# Designing a minibinder for a Spirosoma DinB family protein

The target is a DinB family protein from Spirosoma.

Target sequence: MESTQTDITSRLVTDCQLFIDVAEHLSEDQFKRQINGKWSVAEVMQHLYLSARPVAKLMAGPRDVLKQWGFAEMPSRSYETIAAIYQKALGLRRLAPATMTPRPEDMAVEKHVIVNRFQTIYQALVESINGWSDDELDSFLIPHPLLGYLTVREMLYFTSAHTQHHLVLLPDEESTYLTNG

Starting binder: ELSLEELVKYWGMMLKEMGRWQIPAILPVAVRRTGLSEEEAEEMLEELYREYTGDYDEEEDEENRQPY

The two are predicted to dock like this:
Amino acid sequence: MESTQTDITSRLVTDCQLFIDVAEHLSEDQFKRQINGKWSVAEVMQHLYLSARPVAKLMAGPRDVLKQWGFAEMPSRSYETIAAIYQKALGLRRLAPATMTPRPEDMAVEKHVIVNRFQTIYQALVESINGWSDDELDSFLIPHPLLGYLTVREMLYFTSAHTQHHLVLLPDEESTYLTNG
Amino acid sequence: ELSLEELVKYWGMMLKEMGRWQIPAILPVAVRRTGLSEEEAEEMLEELYREYTGDYDEEEDEENRQPY
Repeated sequence: MESTQTDITSRLVTDCQLFIDVAEHLSEDQFKRQINGKWSVAEVMQHLYLSARPVAKLMAGPRDVLKQWGFAEMPSRSYETIAAIYQKALGLRRLAPATMTPRPEDMAVEKHVIVNRFQTIYQALVESINGWSDDELDSFLIPHPLLGYLTVREMLYFTSAHTQHHLVLLPDEESTYLTNG
Repeated sequence: ELSLEELVKYWGMMLKEMGRWQIPAILPVAVRRTGLSEEEAEEMLEELYREYTGDYDEEEDEENRQPY
């Protein structure tokens, strides 16, 4: 009744909305300001967009592309297991891949452009889920650069855990309304 | 079953979007589908990565990266 397509959809919608709410509370300057040499909220959102974009493309494309990696032989792991594996992988490798790192030209746009890219990709993921049965989500595999082969369900769990990881890491000043709201 | 030509386009997209980290995941499939040796297939995938990313990767290999 619980760990279904609805659960994944609810997680991704919530993750997306929480980041958008953070961005909407920030001025353009606050949105783009790095604190202590860490990525700005703008850069974190771009990073998350770059990370989610290939998953959205693969899910929107023909299933036959994914067949090249075969089918899962084990049930999908839980959200909690995927989140734990992700945190362990972070302990071993601390830097984002270059292809998922914001470039200066990506950031040379107004706040609403960055927020819109982010929202659009998460919306595409959610829409794609509607075209996938539970069996398909648990059968097809996508290789993940840090975690190895994941089922499509597991990849979506990763996307949510990745979003939540960065949301939790935002400086208190930029996320204060989340705790007070 | 996708043709090799179609697969190569998706491999290029995956390498561009997800990075050369994908080469180890694609390599066994590439060997199986092309018949190339492991070294030849890896070289092909590196070339495909460069083709699809252009100058992007060389500028980003160094110090712009921050924690995942």

Every structure here is modelled, and every verdict on binding is a prediction drawn from the computed interface, not a measurement.

## The binder's loops and first helix

What happens on changing the binder's glutamine 66 to serine? In the tail, Gln66 rests against target Lys38 and Trp39 and hydrogen-bonds to the backbones of Gly37, Trp39 and Ala96.

Result: Predicted affinity is about the same, so the starting design remains the running best. Ser66 keeps the Trp39 packing and the backbone-to-backbone bond with Ala96, suggesting that glutamine's other contacts are dispensable.

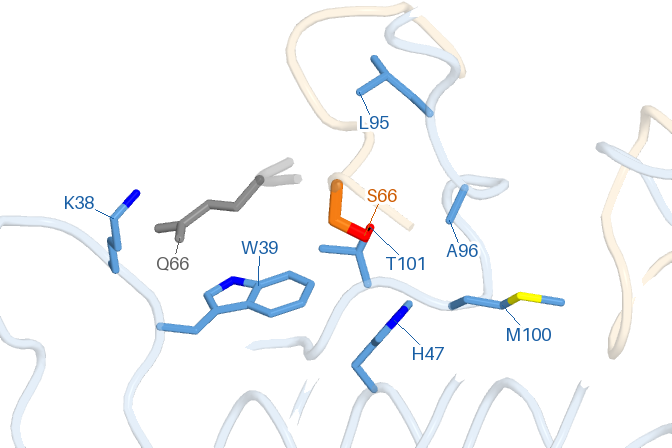
Glutamine 66 to serine near target Lys38, Trp39 and Ala96, with the old side chain gray, the new one orange and target residues blue. In every panel, a dashed line is a polar contact in that particular model; only those that persist from model to model count as bonds in the text.

What about tyrosine 10 to methionine? In the binder's first helix, Tyr10 lies against target Pro62 and Val65.

Result: Predicted affinity falls, and Tyr10 stays. The mutant cannot be placed reliably on the target, so no contacts explain the loss.

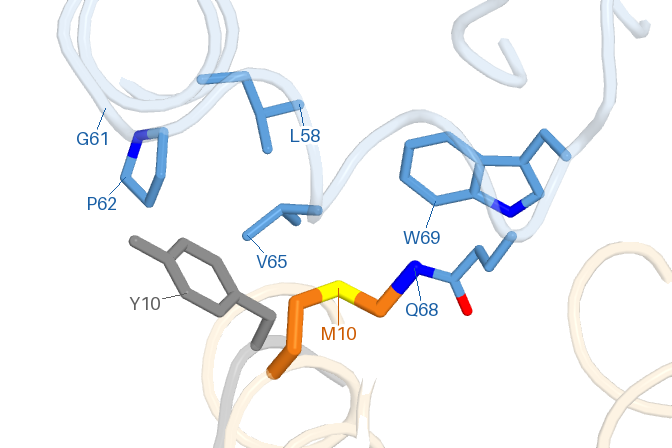
Tyrosine 10 to methionine, near target Pro62 and Val65.

How does glycine 19 to histidine fare? In the loop after the first helix, Gly19 hydrogen-bonds through its backbone to target Thr99.

Result: Predicted affinity rises, and this mutant becomes the running best. His19 keeps the bond and adds packing against target Pro97 and Thr99, which may account for the gain in this setting.

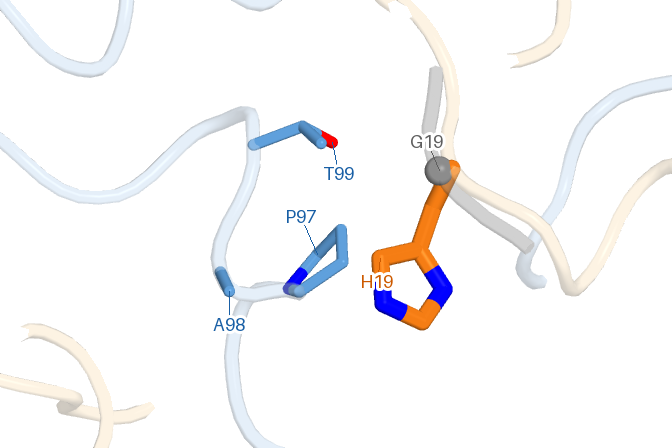
Glycine 19 to histidine, beside target Pro97, Ala98 and Thr99.

## The target's charged patches and Val65

What comes of changing glutamate 60 to arginine? In the binder's fourth helix, Glu60 only grazes target Arg103.

Result: The calculation shows no real preference, and the substitution is set aside. Arg60 meets target Pro104 and forms a salt bridge with Glu105, but its positive charge also approaches Arg103. Attraction and repulsion may cancel.

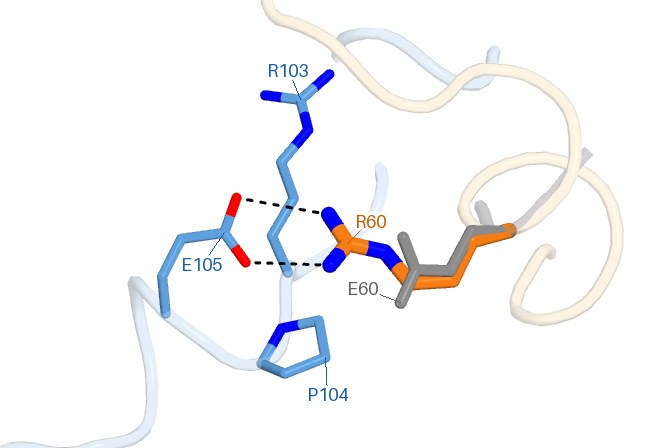
Glutamate 60 to arginine, with target Arg103, Pro104 and Glu105.

What if leucine 7 to phenylalanine, glutamate 17 to glutamine and asparagine 64 to phenylalanine come together? In the first helix, Leu7 brushes target Gln68, while Glu17 contacts Pro54 and forms salt bridges with Arg53 and Lys57. In the fourth, Asn64 hydrogen-bonds with target Trp39 and Pro102.

Result: The mutant is strongly disfavored by the calculation and is dropped. It has no dependable bound arrangement. Losing the salt bridges is a plausible cause, though this mutant cannot separate the three substitutions.

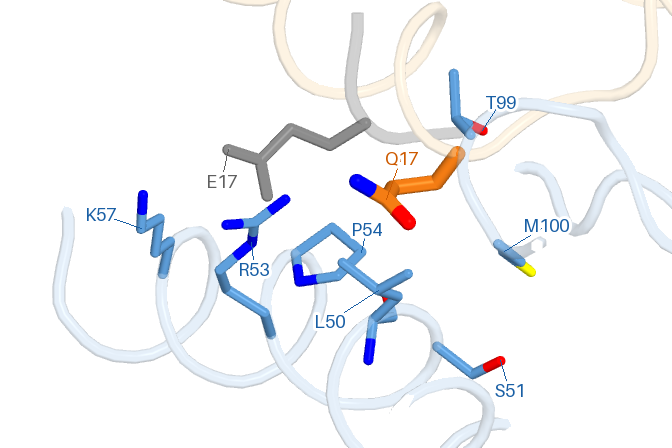
Glutamate 17 to glutamine, near target Arg53, Pro54 and Lys57.

How does tyrosine 10 to valine compare? It puts a small, branched side chain where the binder's ring meets target Pro62 and Val65.

Result: Predicted affinity holds roughly level, and the running best keeps Tyr10. Val10 touches Val65 but not Pro62, so the aromatic ring appears unnecessary.

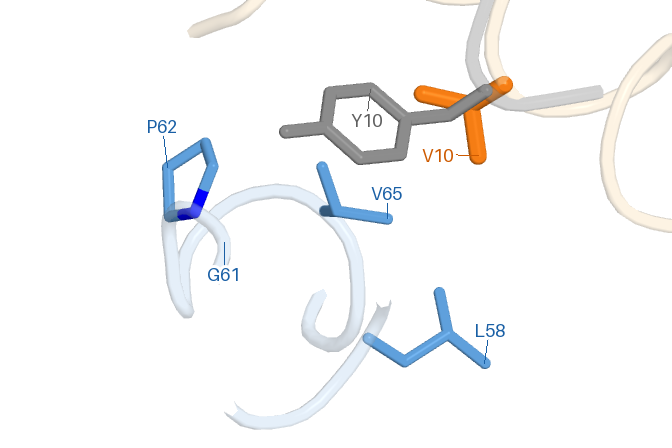
Tyrosine 10 to valine, with target Leu58, Pro62 and Val65.

What does tyrosine 10 to methionine do now that the binder carries His19? Tyr10 still sits against target Pro62 and Val65.

Result: Predicted affinity falls sharply, and the mutant is discarded. Its placement is again uncertain. Since valine is tolerated, methionine's shape or flexibility is a likelier problem than the missing ring.

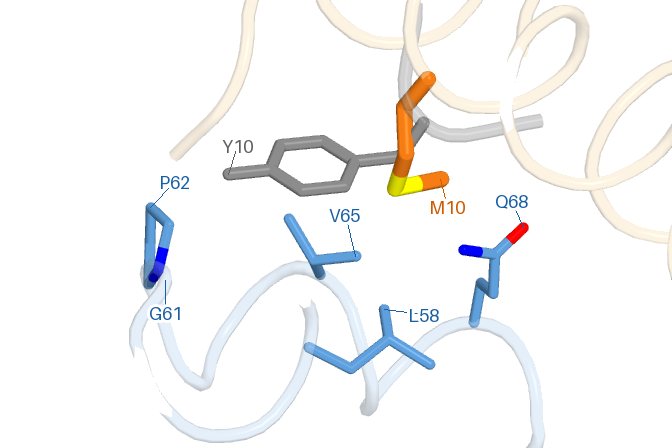
Tyrosine 10 to methionine, beside target Pro62, Val65 and Gln68.

And glutamate 17 to glutamine on its own? Binder Glu17 lies against target Pro54 and pairs with the positive Arg53 and Lys57.

Result: The calculation strongly disfavors it, so Glu17 stays. No trustworthy complex emerges. Glutamine is nearly the same size but neutral, which points to the negative charge as the important feature. This substitution alone could explain the earlier triple mutant's fall.

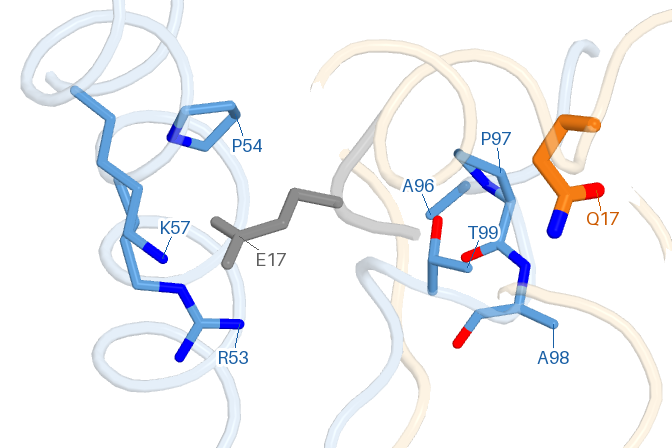
Glutamate 17 to glutamine, overlaid on the earlier design's pose near target Arg53, Pro54 and Lys57.

## Where the first two helices meet the target

What follows from combining methionine 14 to glutamine, glutamine 22 to leucine and glutamate 60 to arginine? Met14, in the first helix, contacts target Trp69 and Pro143. Gln22, in the second, touches target Pro143 and Pro145 and hydrogen-bonds to the Pro143 backbone. Glu60 skims target Arg103.

Result: The combination is favored by the calculation, and all three substitutions enter the running best. Gln14 hydrogen-bonds to target Gln68 and touches Leu58 and Trp69. Leu22 settles against target Trp69 and Pro143, while Arg60 pairs with Glu105, still close to Arg103. Binder Trp21 also gains contact with target Pro143 and His144. Leucine plausibly suits those nonpolar rings, and Arg60 alone made little difference earlier, but no single substitution can be credited.

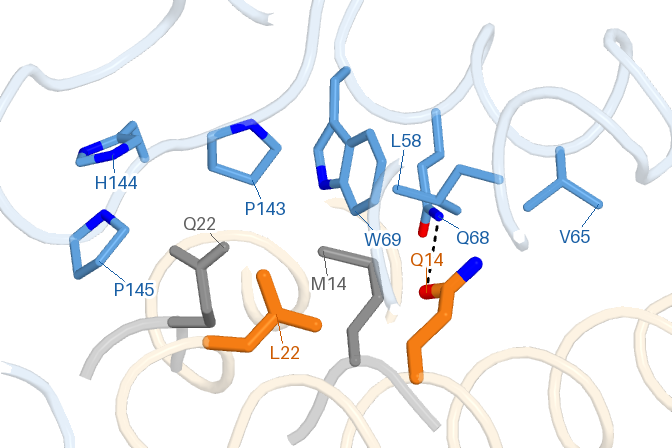
Methionine 14 to glutamine and glutamine 22 to leucine, among target Gln68, Trp69 and Pro143.

What is the effect of methionine 18 to phenylalanine? At the end of the first helix, Met18 nestles against target Pro54 and Leu58.

Result: Predicted affinity falls steeply, and Met18 is retained. The mutant's position is unresolved; perhaps a rigid ring cannot fit where a flexible chain does.

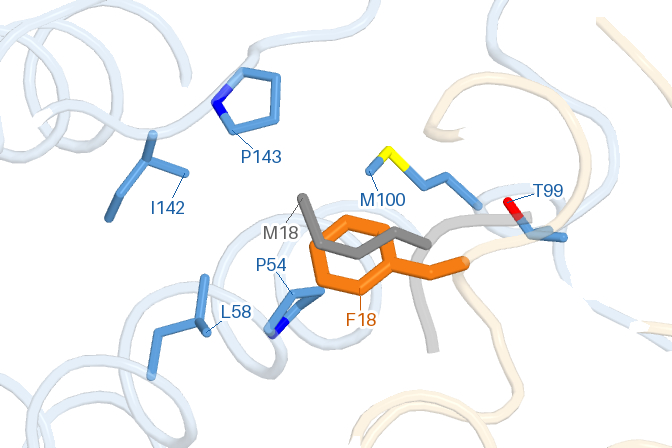
Methionine 18 to phenylalanine, near target Pro54, Leu58 and Met100.

What about histidine 19 to glycine, restoring the original loop residue? In the running best, His19 rests only on target Thr99.

Result: Predicted affinity rises, making this the new running best. Gly19 scarcely reaches Thr99, but the backbone of binder Met18 now hydrogen-bonds to it, and binder Tyr68 gains contact with target His47. Histidine was favored earlier, so the preference here seems to depend on the surrounding substitutions.

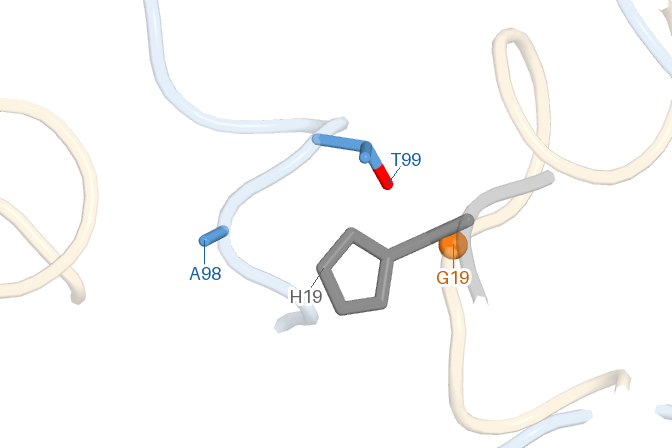
Histidine 19 to glycine, beside target Ala98 and Thr99.

How do leucine 15 to glutamate, alanine 25 to phenylalanine and isoleucine 26 to threonine fare together? First-helix Leu15 grazes target Thr99. In the second helix, Ala25 sits against target Pro143 and makes a backbone hydrogen bond to Trp69, while Ile26 brushes Gln68.

Result: This mutant is heavily disfavored by the calculation and is left behind. There is no reliable complex to inspect. Phenylalanine might crowd Pro143, but either polar substitution could also be responsible.

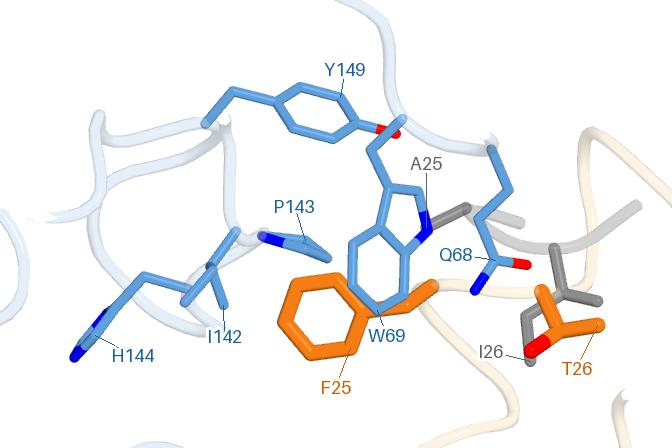
Alanine 25 to phenylalanine and isoleucine 26 to threonine, overlaid on the earlier design's pose near target Gln68, Trp69 and Pro143.

## Along the target from Leu95 to Glu105

What does asparagine 64 to tyrosine do? In the running best, this fourth-helix residue makes only glancing contact with target Trp39 and Thr101.

Result: Predicted affinity falls, and Asn64 stays. Tyr64 forms a backbone hydrogen bond to Trp39 and leans on target Pro104, which binder Arg60 no longer touches. Other contacts are gained too, so the cause is unclear.

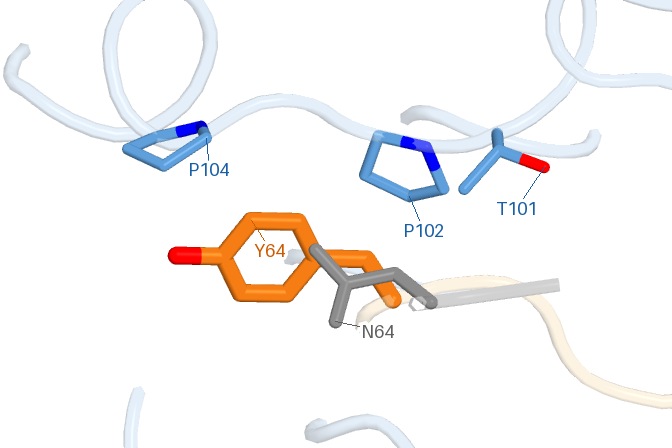
Asparagine 64 to tyrosine, with target Thr101, Pro102 and Pro104.

What happens with aspartate 61 to valine? Also in the fourth helix, Asp61 touches target Ala98 and forms a salt bridge with Arg103.

Result: Predicted affinity is essentially unchanged, and the running best stands. Val61 lies against target Ala98, Thr101 and Arg103. That packing, with new hydrogen bonds from binder Asn64, may offset the lost salt bridge.

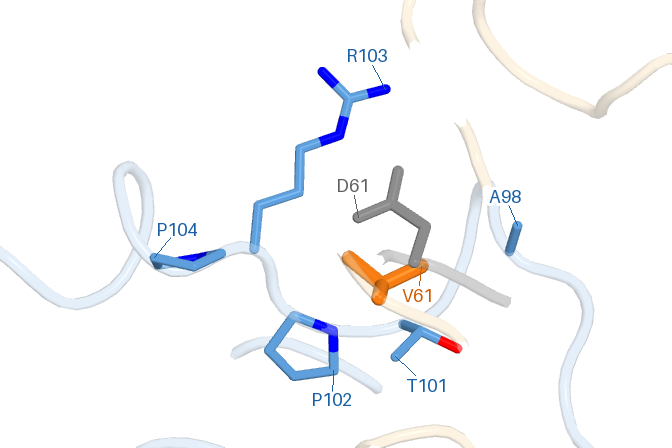
Aspartate 61 to valine, near target Ala98, Thr101 and Arg103.

How about tyrosine 56 to phenylalanine? From a binder loop, Tyr56 leans against target Arg103.

Result: The calculation rates the two about equally, and Tyr56 is kept. Phe56 makes the same contact, suggesting that the hydroxyl adds little.

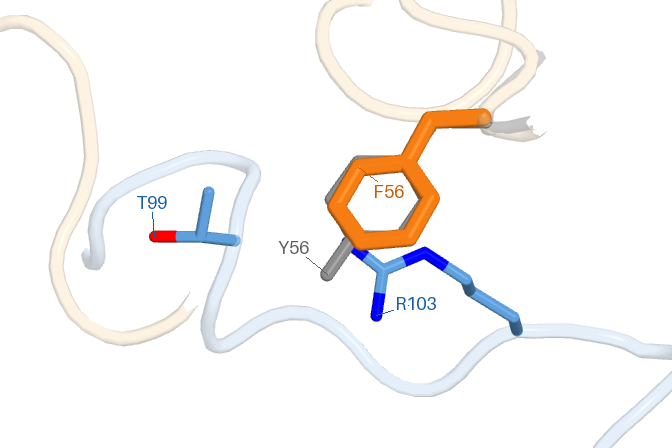
Tyrosine 56 to phenylalanine, beside target Thr99 and Arg103.

What comes of methionine 18 to threonine? Binder Met18 now touches target Pro54 and hydrogen-bonds through its backbone to Thr99.

Result: There is a large fall in predicted affinity, so Met18 stays. Thr18 keeps the backbone bond but loses Pro54, and binder Gln14 loses its bond to target Gln68. With phenylalanine also disfavored, the site seems to need both reach and flexibility in a nonpolar side chain.

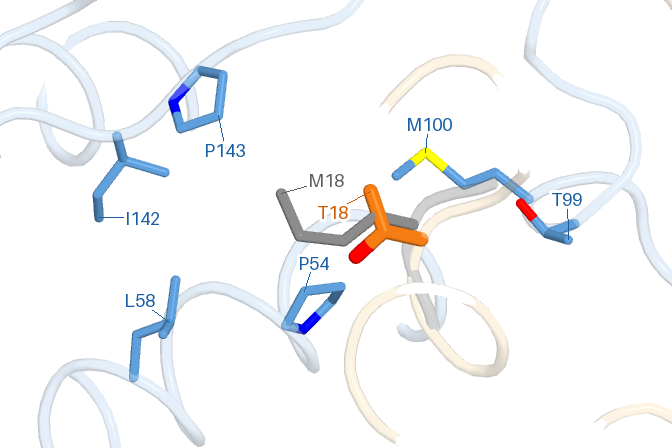
Methionine 18 to threonine, with target Pro54, Leu58 and Thr99.

How does aspartate 61 to lysine fare? Binder Asp61 contacts target Ala98 and pairs with Arg103.

Result: The calculation disfavors it, and Asp61 remains. Lys61 finds no lasting contact, and neighboring Arg60 loses its salt bridge to target Glu105. Since neutral valine is tolerated, repulsion from Arg103 is a plausible cause.

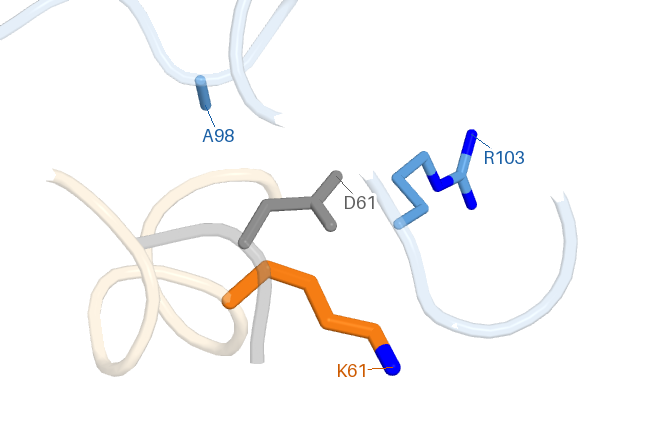
Aspartate 61 to lysine, near target Ala98 and Arg103.

What is the effect of glutamate 62 to tyrosine? In the fourth helix, Glu62 hardly reaches target Ala98.

Result: Predicted affinity falls, and the substitution is not kept. Tyr62 makes no consistent contact. Binder Arg60 and Pro67 lose touch with target Pro104 and Leu95 respectively, but other contacts appear, leaving no clear explanation.

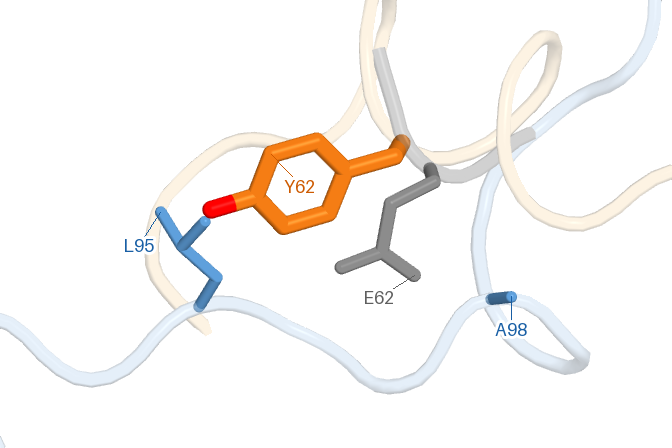
Glutamate 62 to tyrosine, beside target Leu95 and Ala98.

## The whole interface

Which design is best overall? It is the one carrying methionine 14 to glutamine, glutamine 22 to leucine and glutamate 60 to arginine, with position 19 back at glycine. Its predicted affinity is far above that of the start, and its interface is modelled with confidence.

Final binder: ELSLEELVKYWGMQLKEMGRWLIPAILPVAVRRTGLSEEEAEEMLEELYREYTGDYDEERDEENRQPY

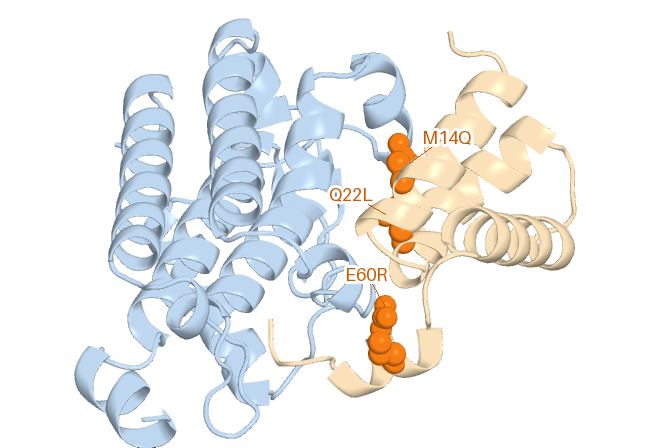
The final complex, with the target pale blue, the binder pale orange and side chains that differ from the start as orange spheres.

What does this target want from a binder? The predictions most clearly favor a negative charge at binder position 17, facing target Arg53 and Lys57, and a flexible, nonpolar methionine at 18, against target Pro54. Position 10 accepts tyrosine or valine against target Val65. Binder Gln14, Leu22 and Arg60 are favored as a set, offering a hydrogen bond to target Gln68, packing against Pro143 and a salt bridge to Glu105. Alongside them, glycine is preferred to histidine at 19.

Two binder aromatics make broad modelled contacts, though neither is tested by substitution: Trp21 against target Pro97 and Pro143 to Pro145, and Tyr68 among target His47, Phe158 and His162. There is room for phenylalanine at binder position 56, valine at 61 and serine at 66.

The predictions argue against neutral glutamine at binder position 17, phenylalanine or threonine at 18, methionine at 10, lysine at 61, and tyrosine at 62 or 64. They also disfavor combining Glu15, Phe25 and Thr26 in the binder.